# Fitting an antibody Fv to a DUF4326 domain-containing protein

The site on this DUF4326 domain-containing protein from Actinomycetes posed a mixed chemical problem. Flexible, positively charged side chains lay among aromatic and aliphatic ones, largely in loops, so a binder had to cover nonpolar surface while satisfying the polar groups around it. All structures and outcomes here come from a prediction model, and real binding may differ.

Target sequence: MTGEARTPRRVRVTWRHKGGRQPSGVVYVGRPTRWGNPYPVQTYGLNEALRRFREHLRARPDLVADAREVLTGYDLACYCPEGQPCHADEWLTLLNTSQVG

Starting Fv: VH: QVQLVQSGAEVKETGESLNISCKVSGNSSLLYFISWVRQMPGNGLEWMGRIIPYDSYANYRPSFQGHVTISADKSTSTAYLQWRSLKASDTAMYYCARMPLGVEEEDDDDSDFDIWGQGTMVTVSS VL: EIVMTQSPLTLPVTPGAPASISCRSSQSPLDDYESLRFDWYLQKPGQSPQLLIYLISERDSGVPDRFSGSGSGTDFTLKISRVEAEDVGVYYCMQNSEHVDFGQGTRLEIK

Numbering is sequential along each chain. Binder residues carry VH or VL, and all others belong to the target. Each trial was compared with the template, the best design up to that point.

## CDR-H3 and CDR-H2

In trial 1, VH D110→N ranked lower. The CDR-H3 aspartate had only grazed K18, G19 and G20, yet the variant had no reliable pose. Its charge may have mattered near this basic loop, but such faint contacts did not explain the result.

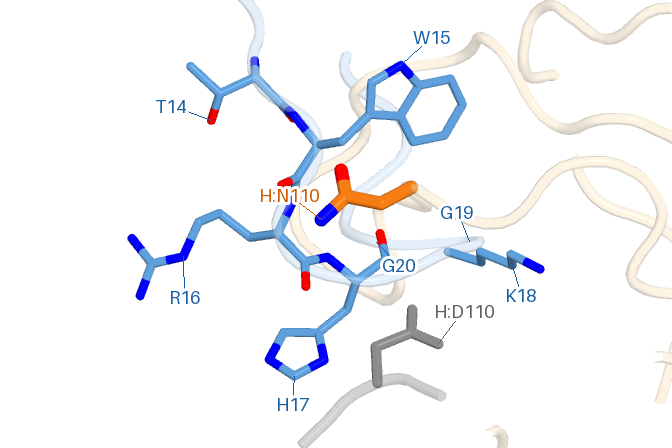
VH D110→N laid onto the template's pose near target K18, G19 and G20, with the old side chain gray, the new one orange and target residues blue. Here and below, any dashes link polar atoms that lie close in one sampled model; the description keeps to bonds found in a majority of the models.

Trial 2, VH Y54→N, was computed to be unfavorable. The CDR-H2 tyrosine had packed against V27 and V70 and hydrogen-bonded to the Y28 backbone. With asparagine, the complex could not be modelled confidently, suggesting that a small amide was a poor substitute for a ring against these valines.

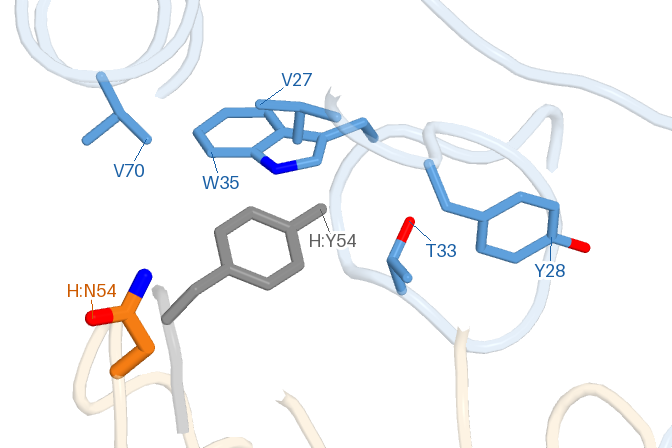
VH Y54→N with target V27, Y28 and V70.

For VH Y54→M + VH E106→Q in trial 3, the predicted effect was negative. Methionine kept nonpolar character but lacked the ring and hydroxyl, while glutamine removed the charge behind a CDR-H3 salt bridge to R21. No dependable pose emerged, and either loss could have been responsible.

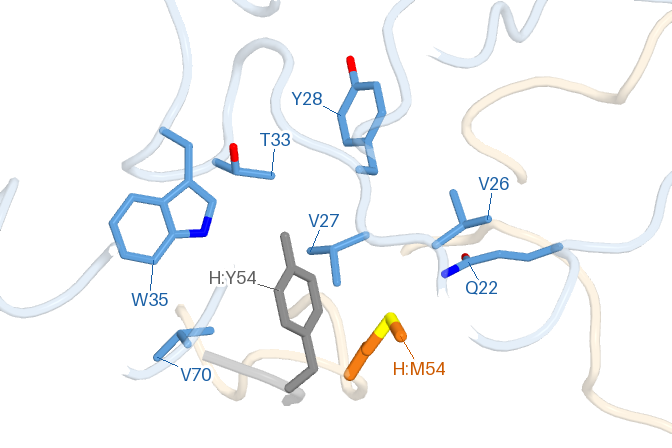
VH Y54→M with target V27, Y28 and V70.

## The light-chain loops and the surface around Y28

Trial 4 introduced VL E98→V, which ranked lower. The CDR-L3 glutamate had packed on R31 and formed a salt bridge with it. Valine left the binding mode uncertain, so this template probably relied on that charge pair.

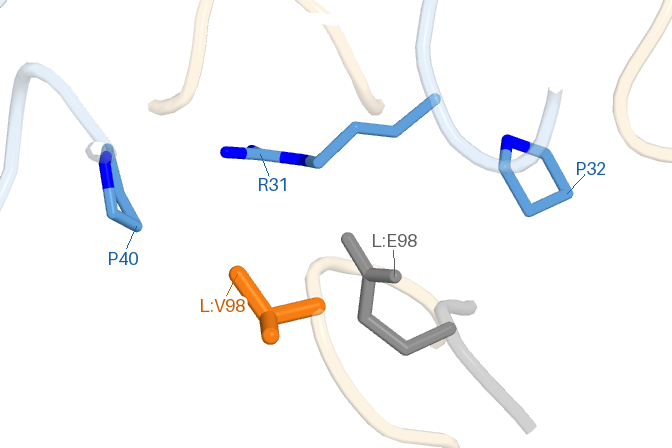
VL E98→V with target R31, P32 and P40.

VH S29→T + VH L101→E, in trial 5, was computed to be unfavorable. The CDR-H1 serine had rested against Q22, and the CDR-H3 leucine had packed on Y28 while its backbone hydrogen-bonded to Y79. The variant could not be placed reliably. A carboxylate against an aromatic ring seemed the likelier problem, although neither mutation was tested alone.

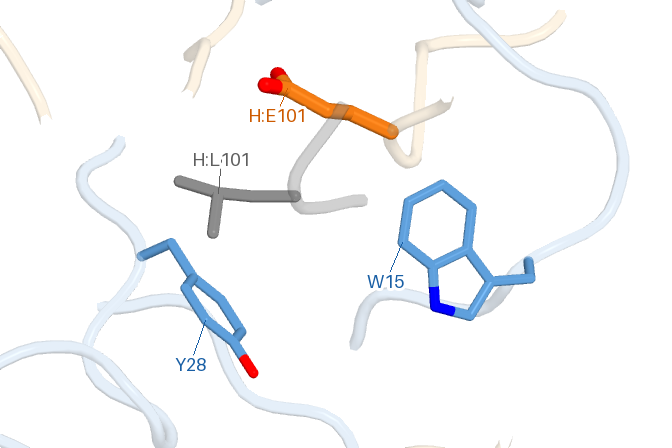
VH L101→E laid onto the template's pose, with target W15 and Y28.

The predicted effect of trial 6, VH F113→A + VL Y33→A, was negative. These rings had packed on K18 from CDR-H3 and on P81 from CDR-L1, respectively. Removing both gave up nonpolar surface and left no convincing pose, without showing which ring mattered.

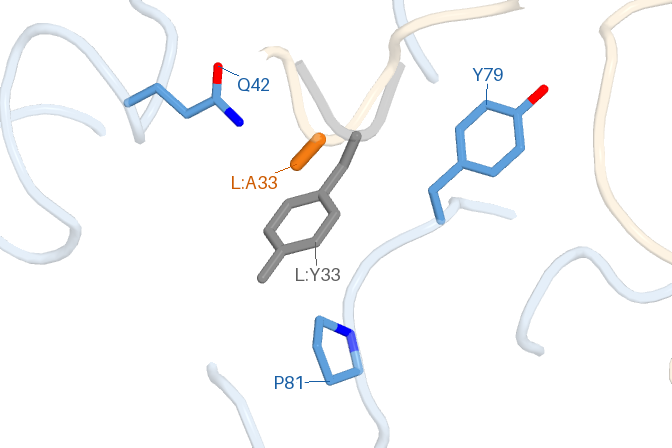
VL Y33→A with target Q42, Y79 and P81.

In trial 7, VL E34→R + VL S97→T ranked level with the template and was not kept. The CDR-L1 glutamate had only brushed R31 and Y79. Arginine hydrogen-bonded to W15 through its backbone, and VL D31 gained a salt bridge with R31. In CDR-L3, threonine skimmed P32 just as serine had. The tolerated charge reversal suggested that the acid at VL 34 was dispensable.

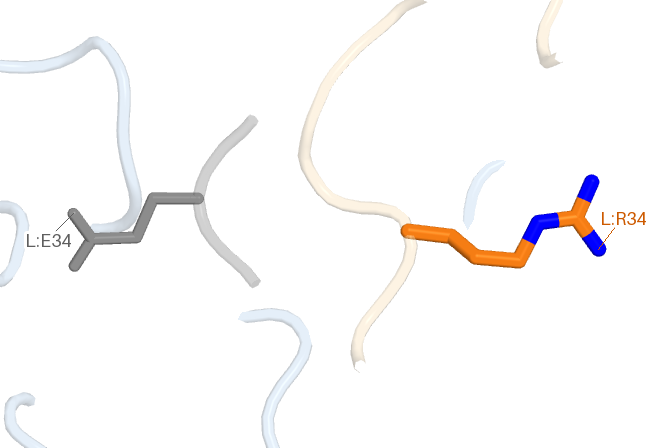
VL E34→R with the old binder laid onto the new pose and no target residue close enough to be drawn.

Trial 8, VH L101→A + VL E34→M, ranked lower. Alanine removed most of the side chain that had covered Y28, while methionine replaced a glutamate with only marginal contacts. The pose was unresolved. Lost packing on Y28 was a plausible cause, but the pair did not isolate it.

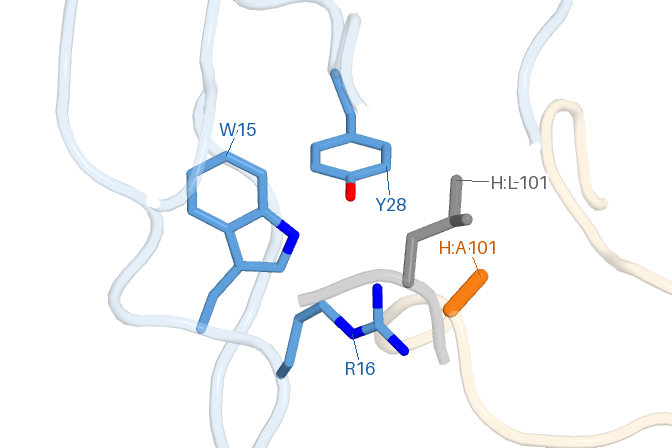
VH L101→A with target W15, R16 and Y28.

## CDR-H1 and CDR-L1

For trial 9, VH L31→N + VL E34→A, the predicted effect was strongly positive, and the variant became the template. The CDR-H1 leucine had simply packed on Y28. Asparagine packed on V27 and Y28, hydrogen-bonded to the backbone of V26 and Y28, and bonded to Q22 through its own backbone. An amide can both donate and accept hydrogen bonds, which suits exposed strand backbone.

VL A34 made a backbone hydrogen bond to W15. Elsewhere, VH D55 gained packing on V70, and VH E104 paired its backbone with that of R21. Arginine at VL 34 had made the same W15 bond without benefit, which pointed toward the asparagine, though the credit could not be divided.

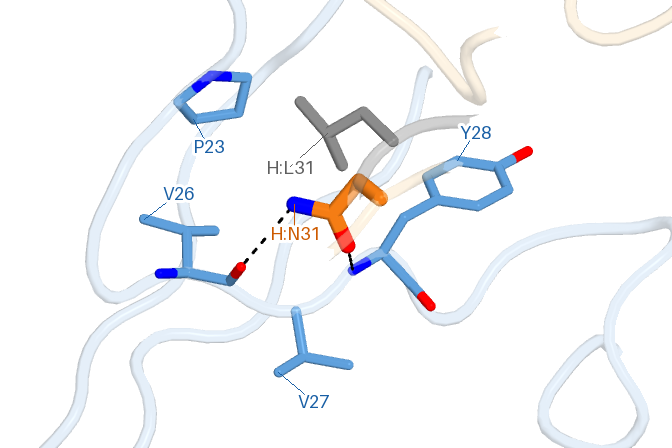
VH L31→N with target V26, V27 and Y28.

Trial 10, VL Y33→H + VL S61→R, was computed to be neutral and was not retained. In the new template, the tyrosine had packed on V41, Y79, C80, P81 and Q84 and hydrogen-bonded to Q84. The smaller histidine kept only C80. In CDR-L2, serine had grazed K18, and arginine found no stable partner. The pose shifted, bringing VH E104 and VH F113 against R16 while VH V103 lost its backbone bond to T14. Gains and losses may have cancelled.

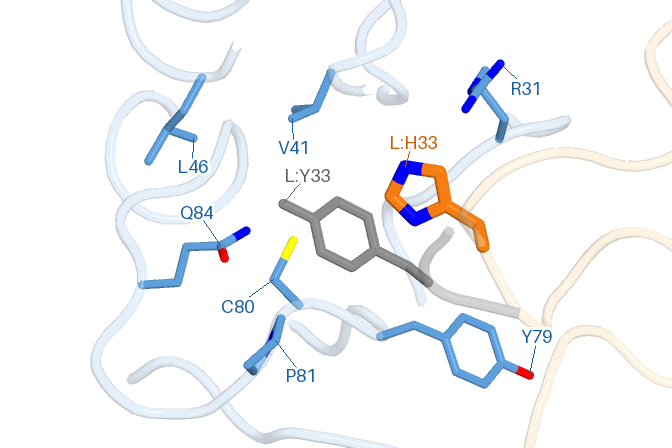
VL Y33→H with target V41, Y79, C80, P81 and Q84.

## CDR-H3 beside W15

VH F113→S ranked higher in trial 11 and was carried forward. The phenylalanine had by then been packing on W15, whereas serine made no persistent target contact. Neighboring VH D112 took up packing on W15 and hydrogen-bonded to the R16 backbone, and VH R50 bonded to the P32 backbone. VH S29 lost its contact with Q22, and VH D55 lost those with W35 and V70. The gain seemed indirect, perhaps because removing the ring let the loop settle differently.

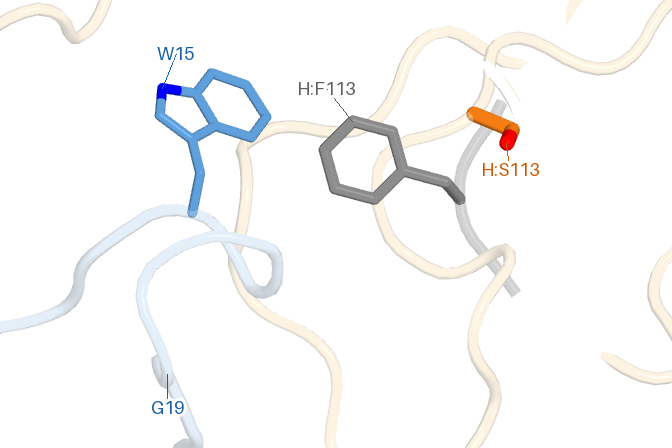
VH F113→S with target W15 and G19.

Trial 12, VH L101→I + VH G102→I, was computed to be favorable and supplied the next template. Leucine had packed on Y28 and P32, with a backbone bond to Y79. Its replacement packed on Y28 and T33 without that bond. Glycine had only skirted V13, T14, W15 and Y79, whereas VH I102 packed on V13 and Y28.

VL A34 gained packing on R31, and VL S35 gained packing and a backbone hydrogen bond with Y28. Packing of VH N31 on Y28 and VH D112 on W15 was lost, as was the VH R50 bond to P32. Together, the branched side chains probably filled the nonpolar surface better and may have stiffened the loop.

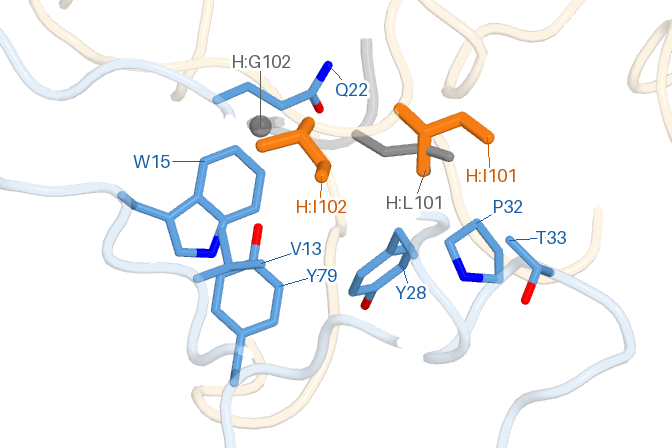
VH L101→I + VH G102→I with target V13, Y28, P32 and T33.

## CDR-L3, CDR-H2 and CDR-L1

In trial 13, VL E98→D had no clear predicted effect, and the template stayed. The glutamate no longer held a steady target contact, and aspartate merely brushed P32. With the original R31 salt bridge already gone, shortening the acid apparently cost little.

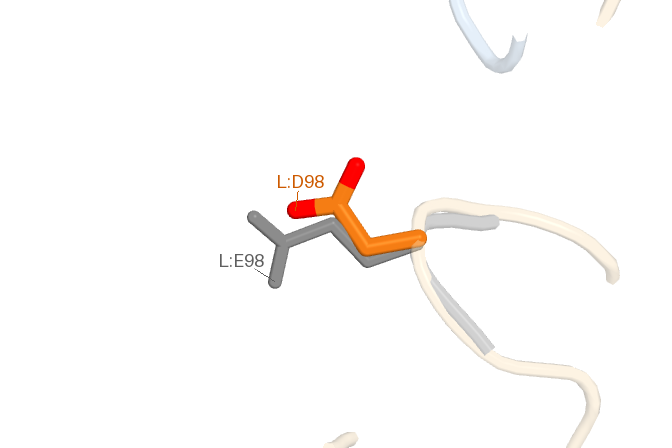
VL E98→D, with no target residue close enough to be drawn.

Trial 14, VH Y54→F + VH D114→V, ranked lower. Tyrosine had packed on V27, V70 and L71 and hydrogen-bonded to W35. Phenylalanine packed on V27, V70 and Y74 but could not make that bond, which passed to VH D55. VH N31 lost its bonds to the V26 and Y28 backbone, and VH L30 lost contact with Y74. The hydroxyl may have helped position this region. Neither residue at VH 114 in CDR-H3 steadily touched the target, but an effect on loop shape remained possible.

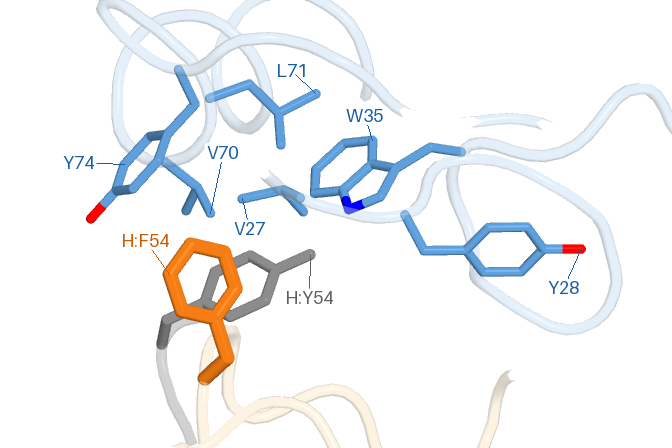
VH Y54→F with target V27, W35, V70, L71 and Y74.

VH Y57→L + VL S35→D, in trial 15, was computed to be strongly unfavorable. The CDR-H2 tyrosine had packed on R34. The CDR-L1 serine had nestled against W15, Y28 and Y79, using its backbone to hydrogen-bond with Y28 and the R31 backbone. No trustworthy pose remained. Burying a charge among aromatic rings, losing the ring against the arginine, or both could have caused this.

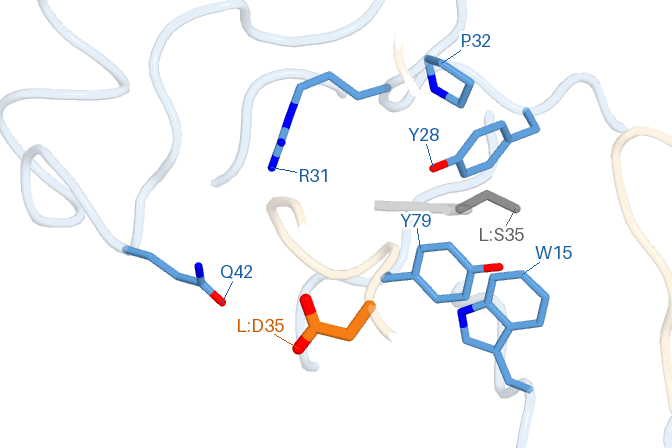
VL S35→D laid onto the template's pose, with target W15, Y28, R31 and Y79.

## The assembled interface

The best design came from trial 12 and carried VH L31→N + VH L101→I + VH G102→I + VH F113→S + VL E34→A. It ranked far higher than the start, and its interface was predicted with confidence.

Final Fv: VH: QVQLVQSGAEVKETGESLNISCKVSGNSSLNYFISWVRQMPGNGLEWMGRIIPYDSYANYRPSFQGHVTISADKSTSTAYLQWRSLKASDTAMYYCARMPIIVEEEDDDDSDSDIWGQGTMVTVSS VL: EIVMTQSPLTLPVTPGAPASISCRSSQSPLDDYASLRFDWYLQKPGQSPQLLIYLISERDSGVPDRFSGSGSGTDFTLKISRVEAEDVGVYYCMQNSEHVDFGQGTRLEIK

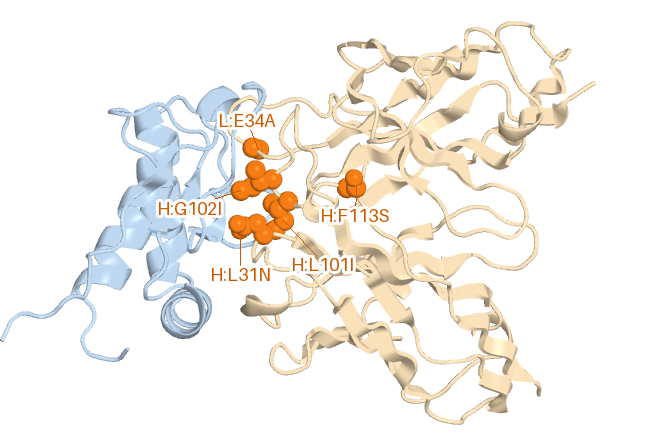
The final complex, with the target pale blue, the binder pale orange and side chains that differ from the start as orange spheres.

The predictions favored an interface centered on Y28, with branched nonpolar side chains at VH 101 and VH 102 covering it and nearby V13 and T33. They also favored an amide at VH 31 for the V26 and Y28 backbone, and tyrosine at VH 54 to meet V27, V70, L71 and W35. Small residues suited VL 34 and VH 113, and the best design kept a small, neutral serine at VL 35 and tyrosine at VH 57. Its salt bridges joined VL D31 to R31 and VH D55 to R34.

The predictions argued against replacing VH Y54, shrinking VH 101, or placing acids against the aromatic surface at VH 101 or VL 35, although most of this evidence came from paired mutations. They also cautioned against neutralizing acids near the basic loops, as at VH 110 and VL 98 in the starting design.